# A nanobody against a DinB family protein from Phycisphaerae

Target sequence: MSTLDQLLAHDAWTTQRLLEACGDLDNERLDRVFDMGPGTVRSTFIHIIGTMEHWADRIAERIRTQPAPDPSATIDDLKRRLEAAAAALRTVAEDVRSSGRGREMMEVTYEGTCYRFTRGIALVHVATHGMHHRAQIINMLRRLGVDHGIEGDAIEWELAGEPMVGAE

Starting nanobody, numbered sequentially along the chain: QVQLVESGGGLVQPRGSLRLSCAASGFSVSEYIVSWYRQAPGKEREMVSTIDGFTGVTNYSDSVKGRFTISRDNAKNTVYLHMNSLKPEDTAVYYCNADDGFRNPWGQGTQVTVSS

A model of the two together, with the target as the first chain:
């Protein structure tokens, strides 16, 4: 298992753990507005998972319209979408590695500015993006008084036996 | 190069309306979380509204919910804050901010003054 595979597996698994920690939250708490990120626990999960889906398509060079995640998606809905997104990213990462395309450039153009970066760094970006927003979820949960014990460290994933979201 | 430019501020009467614009360059508003913040004299900056450019999900602070609407126009690469039923306590400099997990650019701000 490559370091990138470990990073992506930790990313998906930690998001799943946080979703599980939110399973008993009522809608008032899931939708309480905080001054960070997308604004709520629910909308931040939607953002993480939607971004995983979007980048999987982008790296695979698929032109694909995913429906926007439902703004009222339940925790169970989000768990199911996470499993699919994690599996899609794992497949894309495996293809990039096996075909030797980790250093191959891809392009994104924003408002007349062209950004060029490798397929490999785009996969790393998904994981670091997930970490960024999970830190916001952890802060929101602390303010809500939810006790979950999740720090989101990569070592937690290895000590848990290297779990793979959506593999089994 | 990533930039945000606010416009549309001005002097308005109570219960009036105003539309602020946040024009983005160097990135697409459809891929960022874009938020409006405001800062009144002597107060800390506070979040007003946010739109997730990718998911379309919007959120509002309690102080503006029901009166303000955030929206976007992808063709113009611009986010709007439609402010209705304005009150003197809405007087502030309004800033937009974008967050993509790495970059966190701010605009320079636009003044909104609601006469008392």
């Amino acid at each position: 298992m490559s370091t990138l595979d470990q990073l992506l597996a930790h990313d998906a698994w930690t998001t799943q753990r946080l979703l599980e920690a939110c399973g008993d939250l009522d809608n008032e708490r899931l939708d309480r507005v905080f001054d960070m990120g997308p604004g709520t626990v629910r909308s931040t999960f939607i953002h993480i998972i939607g971004t995983m889906e979007h980048w999987a398509d982008r790296i695979a060079e698929r032109i694909r319209t995913q429906p926007a995640p439902d703004p009222s998606a339940t925790i169970d809905d989000l768990k199911r979408r996470l499993e699919a997104a994690a599996a899609a990213l794992r497949t894309v990462a495996e293809d990039v590695r096996s075909s030797g395309r980790g250093r191959e450039m891809m392009e994104v153009t924003y408002e007349g500015t062209c950004y060029r970066f490798t397929r490999g760094i785009a996969l790393v970006h998904v994981a670091t993006h997930g970490m960024h927003h999970r830190a916001q979820i952890i802060n929101m949960l602390r303010r809500l008084g939810v006790d979950h014990g999740i720090e989101g460290d990569a070592i937690e994933w290895e000590l848990a036996g290297e779990p793979m979201v959506g593999a089994e | 190069q990533v930039q945000l430019v606010e416009s549309g501020g001005g002097l308005v009467q109570p219960r009036g309306s105003l539309r602020l614009s946040c024009a983005a360059s160097g990135f697409s508003v459809s891929e960022y979380i874009v938020s409006w913040y405001r800062q009144a004299p002597g107060k800390e900056r506070e979040m007003v509204s946010t739109i997730d450019g990718f998911t379309g999900v919007t959120n509002y602070s309690d102080s503006v919910k029901g009166r303000f609407t955030i929206s976007r126009d992808n063709a113009k690469n611009t986010v709007y804050l439609h402010m209705n039923s304005l009150k003197p306590e809405d007087t502030a400099v309004y800033y937009c901010n974008a967050d993509d997990g790495f970059r966190n650019p701010w605009g320079q701000g636009t003044q909104v003054t609601v006469s008392s």

Every structure and binding outcome here is computed, and none is measured.

## The CDR loops against the target's strands and loops

Does mutating the nanobody's glycine 26 to arginine, asparagine 59 to glycine and phenylalanine 102 to alanine improve binding, or is it a liability?

Prediction: It is a severe liability. In the starting design, our baseline, Gly26 makes a backbone hydrogen bond to target Tyr115, Asn59 hydrogen-bonds to target Ser43 and the Pro38 backbone, and Phe102 rests against target His125. The mutant cannot be placed reliably, and the blame cannot be divided among its mutations.

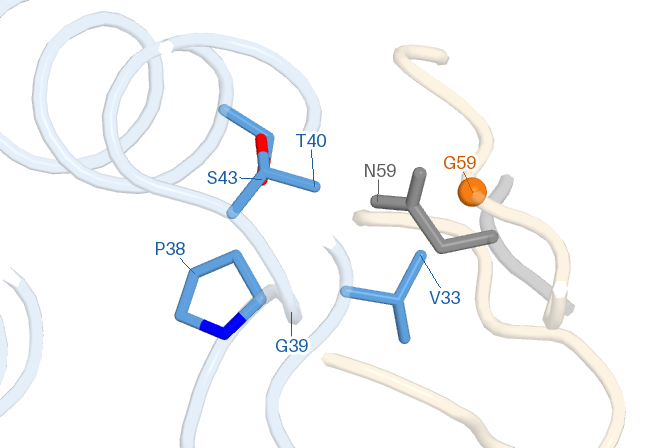
Asparagine 59 to glycine near target Val33, Pro38 and Ser43, with the old side chain gray, the new one orange and target residues blue. These views use one predicted model apiece and draw its polar contacts as dashes; a bond that most other predictions lack is treated as absent in the text.

Is a mutant with CDR3 arginine 103 to tyrosine a stronger or a weaker binder than the baseline?

Prediction: A much weaker one. Arg103 only grazes target Tyr115, yet with tyrosine no convincing complex emerges. So faint a contact does not explain the loss.

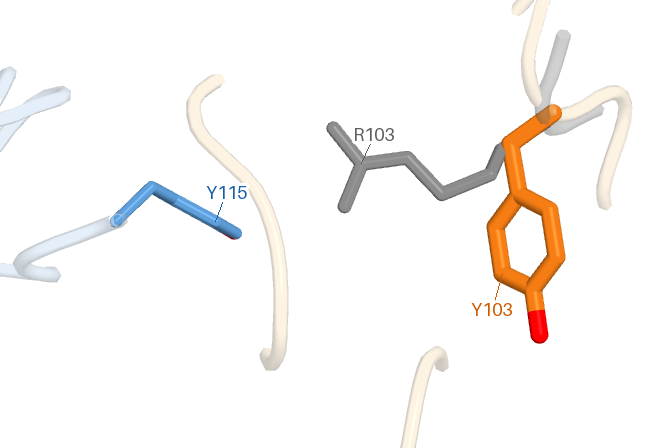
Arginine 103 to tyrosine, beside target Tyr115.

Suppose we change phenylalanine 27 to leucine, threonine 50 to glutamate and threonine 55 to aspartate. Does the nanobody become a poorer binder?

Prediction: Yes, far poorer, with no dependable binding position. In the baseline, Phe27 brushes target Tyr110 and Glu111, while Thr50 and Thr55 lie against target Pro38 and Ile46, respectively. Putting charges beside those nonpolar side chains may be costly, though neither is tested alone.

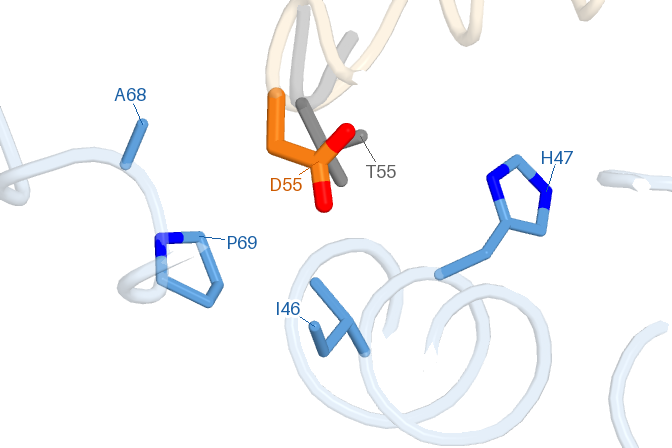
Threonine 55 to aspartate, overlaid on the earlier pose near target Ile46, His47, Ala68 and Pro69.

## CDR2 and the target's helices

Is the mutant with phenylalanine 54 to methionine the better binder here?

Prediction: Yes, far better. Phe54 in CDR2 sits against the target's helical Gly50, Thr51 and His54. Methionine keeps the Thr51 and His54 contacts, and a flexible chain may fit this surface more easily than a rigid ring. The gain comes even though binder Asp99 loses its hydrogen bond to target His132. This mutant becomes the baseline.

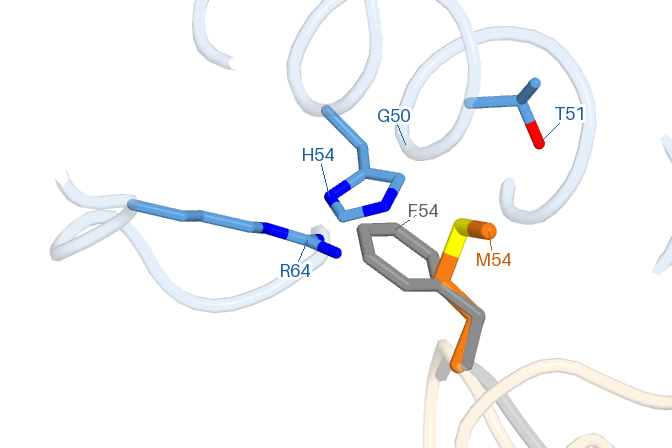
Phenylalanine 54 to methionine, with target Gly50, Thr51, His54 and Arg64.

Do glutamate 31 to leucine, aspartate 52 to valine and aspartate 100 to serine leave binding intact?

Prediction: No, they impair it badly. In the baseline, Glu31 forms a salt bridge with target Arg58, Asp52 hydrogen-bonds to target His47, and Asp100 hydrogen-bonds to target His47, His129 and His133. Removing these carboxylates together plausibly strips away the polar anchors, and the mutant's placement is uncertain.

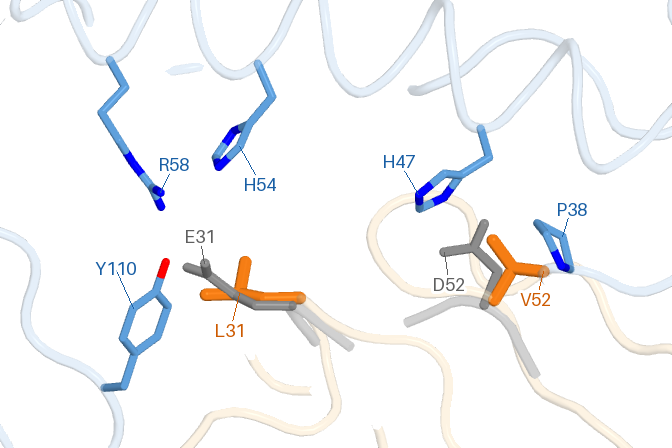
Glutamate 31 to leucine and aspartate 52 to valine, overlaid on the earlier pose with target His47, Arg58 and Tyr110.

Does pairing aspartate 52 to glycine with phenylalanine 102 to leucine help binding, or hurt it?

Prediction: It hurts greatly, leaving no trustworthy complex. Glycine has no side chain to bond with target His47. Phe102 in this baseline nestles among the target's Tyr110, Tyr115 and Phe117, an aromatic patch that leucine may fill less well. Either mutation could be responsible.

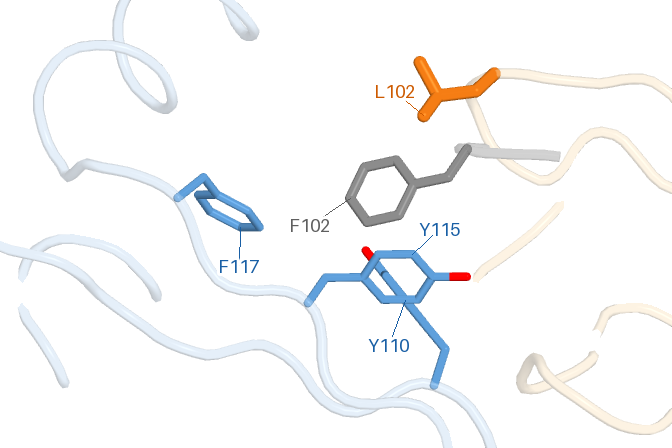
Phenylalanine 102 to leucine, overlaid on the earlier pose among target Tyr110, Tyr115 and Phe117.

Which better describes the mutant with glutamate 31 to alanine, aspartate 52 to tyrosine and aspartate 100 to asparagine: stronger than the baseline, or weaker?

Prediction: Far weaker, and its position on the target is unresolved. Alanine cannot form the salt bridge to target Arg58, tyrosine may crowd target His47, and asparagine keeps aspartate's shape without its charge. Different replacements at the same acidic positions fare as poorly as before, suggesting that the group matters.

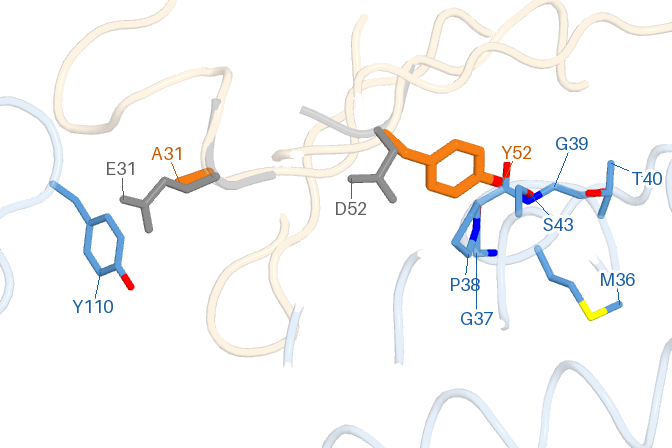
Glutamate 31 to alanine and aspartate 52 to tyrosine, overlaid on the earlier pose with target Pro38, Ser43 and Tyr110.

## Positions beside the contact surface

Suppose we introduce valine 29 to isoleucine, threonine 58 to isoleucine and aspartate 99 to methionine. Does binding get poorer?

Prediction: No, it gets better. None of these positions holds a lasting contact with the target before or after, and binder Ile33 loses its contact with target Gly37. The contacts therefore do not explain the gain. All three mutations enter the baseline.

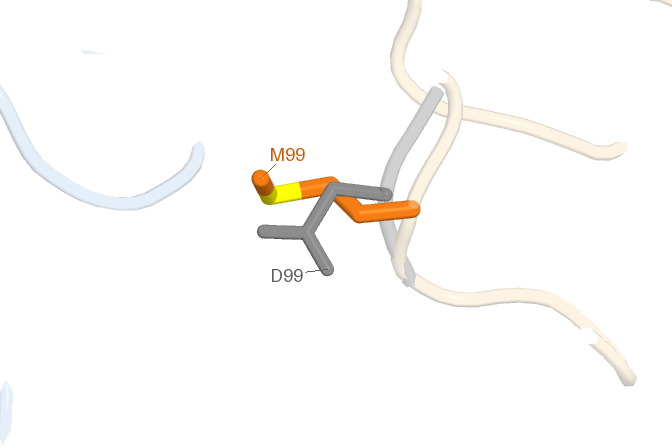
Aspartate 99 to methionine, with no target residue close enough to draw.

## Position 26 with CDR2 and CDR3

Does the nanobody bind better with glycine 26 to leucine and threonine 55 to leucine?

Prediction: No, far worse. Leu26 gives up the backbone hydrogen bond to target Tyr115 and merely skims the nearby residues. Leu55 keeps threonine's contact with target Ile46 but trades Ala68 for His47 and Gly50, while binder Val57 loses touch with target Ser43 and Pro71. The added bulk may displace both loops.

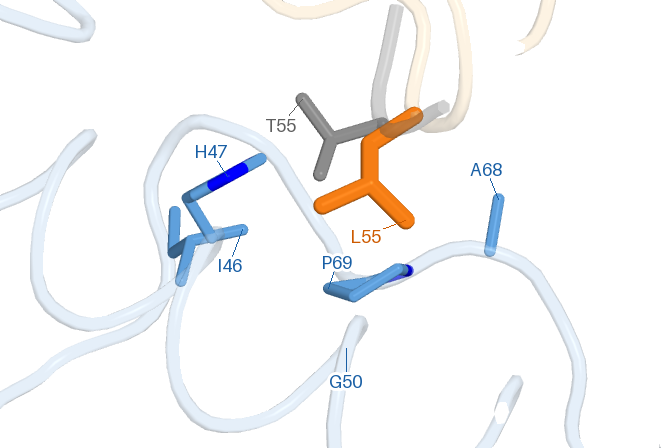
Threonine 55 to leucine, with target Ile46, His47, Gly50 and Ala68.

Does binding survive glycine 26 to glutamine, aspartate 100 to histidine and arginine 103 to leucine intact?

Prediction: No, it suffers heavily. Gln26 keeps the backbone bond to target Tyr115 and adds a hydrogen bond to target Thr113, while position 103 makes no persistent contact either way. His100 touches target His132 and bonds to His133, but loses aspartate's bonds to target His47 and His129. That broken network is a plausible cause, though it is not isolated.

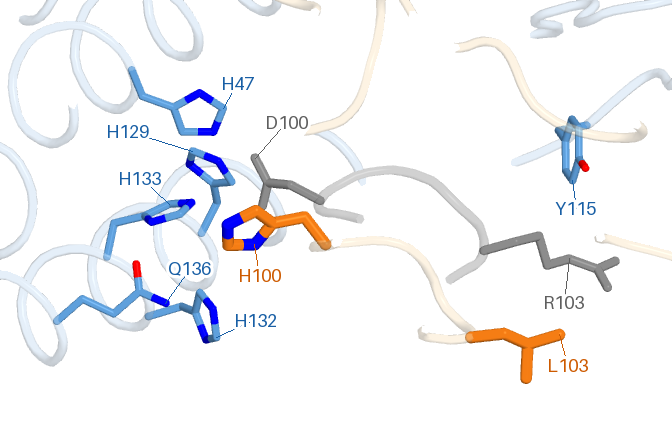
Aspartate 100 to histidine and arginine 103 to leucine, with target His47, Tyr115, His129, His132 and His133.

Are glycine 26 to alanine and methionine 54 to isoleucine together an improvement, or a liability?

Prediction: An improvement. Ala26 retains the backbone hydrogen bond to target Tyr115 and adds another to target Glu111. Ile54 gives up methionine's contacts with target His47, Gly50 and Thr51, and its backbone instead bonds to target Arg64. The new bonds may secure both loops, but neither mutation can claim the credit alone. Both join the baseline.

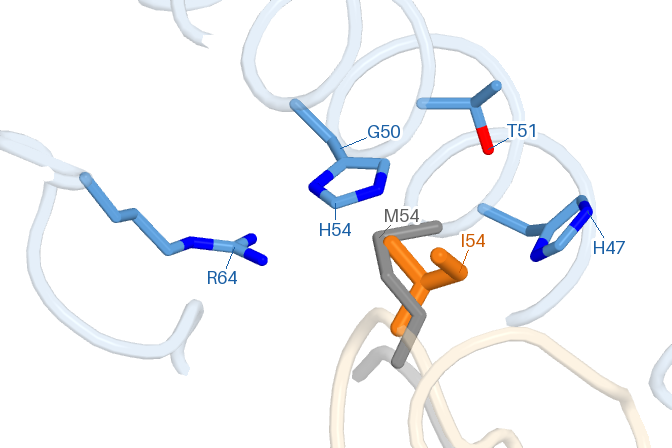
Methionine 54 to isoleucine, with target His47, Gly50, Thr51, His54 and Arg64.

## The helical face and its histidines

With isoleucine 54 to phenylalanine and methionine 99 to glutamate, do we have a stronger binder or a weaker one?

Prediction: A weaker one. Phe54 returns to target Gly50, Thr51 and His54, and the backbone bond to target Arg64 disappears. Position 99 only grazes target Gly37 with either side chain. Binder Glu31 gains contact with target Tyr110 as binder Asn77 loses it. The result fits the earlier benefit of replacing Phe54, although the new charge may contribute.

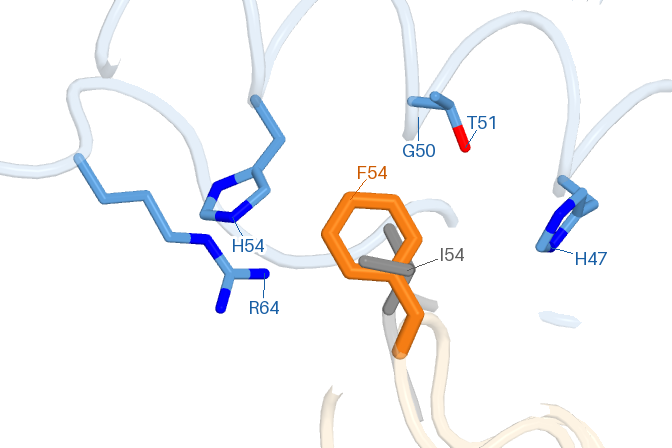
Isoleucine 54 to phenylalanine, with target Gly50, Thr51, His54 and Arg64.

If we change serine 28 to isoleucine and aspartate 52 to glutamate, is the nanobody a poorer binder?

Prediction: Yes, much poorer, and no reliable complex is found. In the baseline, Ser28 lies against target Tyr110 and Asp52 bonds to target His47. Glutamate preserves the charge but reaches farther, so spacing may matter. Alternatively, isoleucine may crowd the tyrosine.

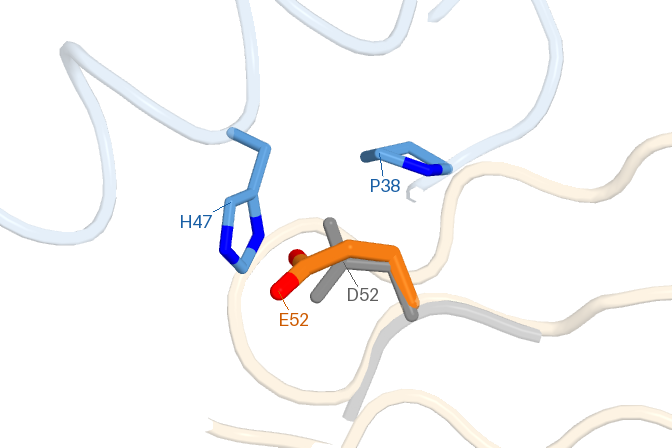
Aspartate 52 to glutamate, overlaid on the earlier pose beside target Pro38 and His47.

Is the mutant carrying only aspartate 100 to serine the better binder?

Prediction: No, it is worse. The hydrogen bonds to target His47, His129 and His133 vanish, and binder Phe102 loses contact with target Tyr115 and Phe117. New contacts from binder Thr50 to the target's Pro38 backbone and from binder Ile54 to target Thr51 do not compensate. This isolated mutation suggests that Asp100 both grips the histidines and positions CDR3.

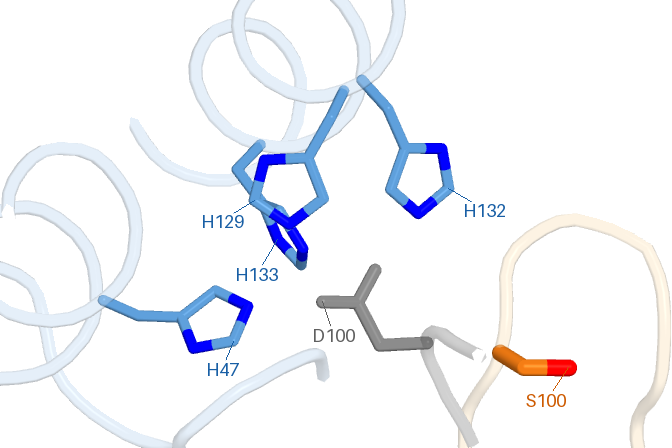
Aspartate 100 to serine, with target His47, His129, His132 and His133.

Do serine 28 to alanine, glutamate 31 to tyrosine and valine 57 to isoleucine preserve binding?

Prediction: No, they weaken it. Ala28 still meets target Tyr110, and Ile57 adds target Ser43 to valine's contacts with Ile46 and Pro71. Tyr31 leans on target His54 and hydrogen-bonds to Arg58, but forfeits glutamate's salt bridge to Arg58 and hydrogen bond to His54. The lost charge pairing may outweigh the added contact.

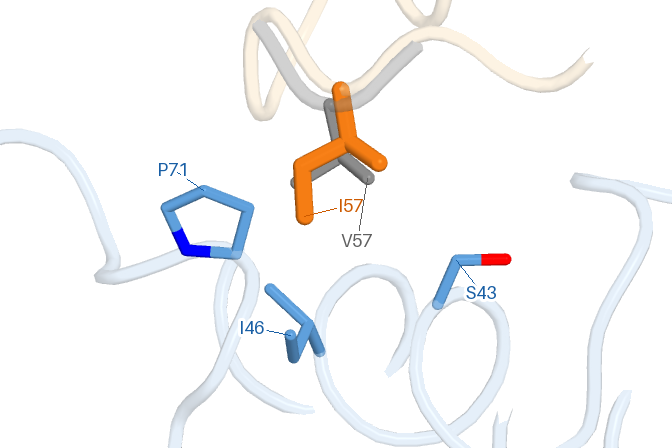
Valine 57 to isoleucine, with target Ser43, Ile46 and Pro71.

## What the target wants from a binder

The best design carries glycine 26 to alanine, valine 29 to isoleucine, phenylalanine 54 to isoleucine, threonine 58 to isoleucine and aspartate 99 to methionine. It is predicted to bind far better than the start, with a confidently modelled interface.

Final sequence: QVQLVESGGGLVQPRGSLRLSCAASAFSISEYIVSWYRQAPGKEREMVSTIDGITGVINYSDSVKGRFTISRDNAKNTVYLHMNSLKPEDTAVYYCNAMDGFRNPWGQGTQVTVSS

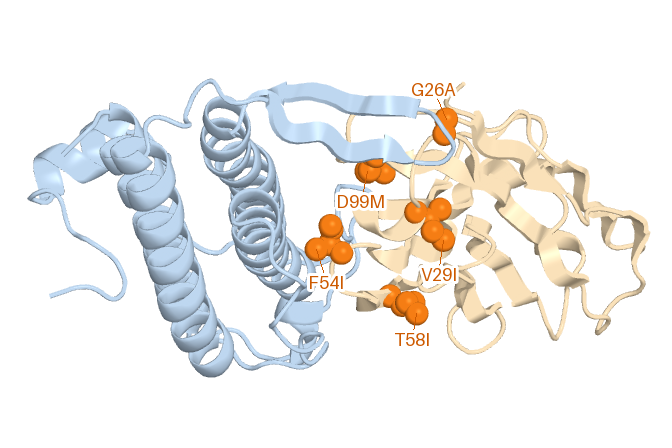
The final complex, with the target pale blue, the binder pale orange and side chains that differ from the start as orange spheres.

The predictions favor carboxylates facing the target's histidines and arginine: binder Asp100 at His47, His129 and His133, Asp52 at His47, and Glu31 at Arg58. Only Asp100 is tested alone, so the case for the others rests on combined mutations.

Around these anchors, they favor a small residue at binder position 26, its backbone bonded to target Tyr115, and an aliphatic side chain at 54. They support keeping binder Phe102 against target Tyr115 and Phe117, Asn59 bonded to target Pro38 and Ser43, and compact Thr55 and Val57 beside target Ile46. Nonpolar residues at 29, 58 and 99 help as a group, for reasons the contacts do not reveal.

The changes to avoid, on these predictions, are removing the anchoring acids, restoring phenylalanine at 54 and replacing Arg103 with tyrosine. Large side chains at 26 and new charges at 50 and 55 also warrant caution, though each appears only alongside other mutations.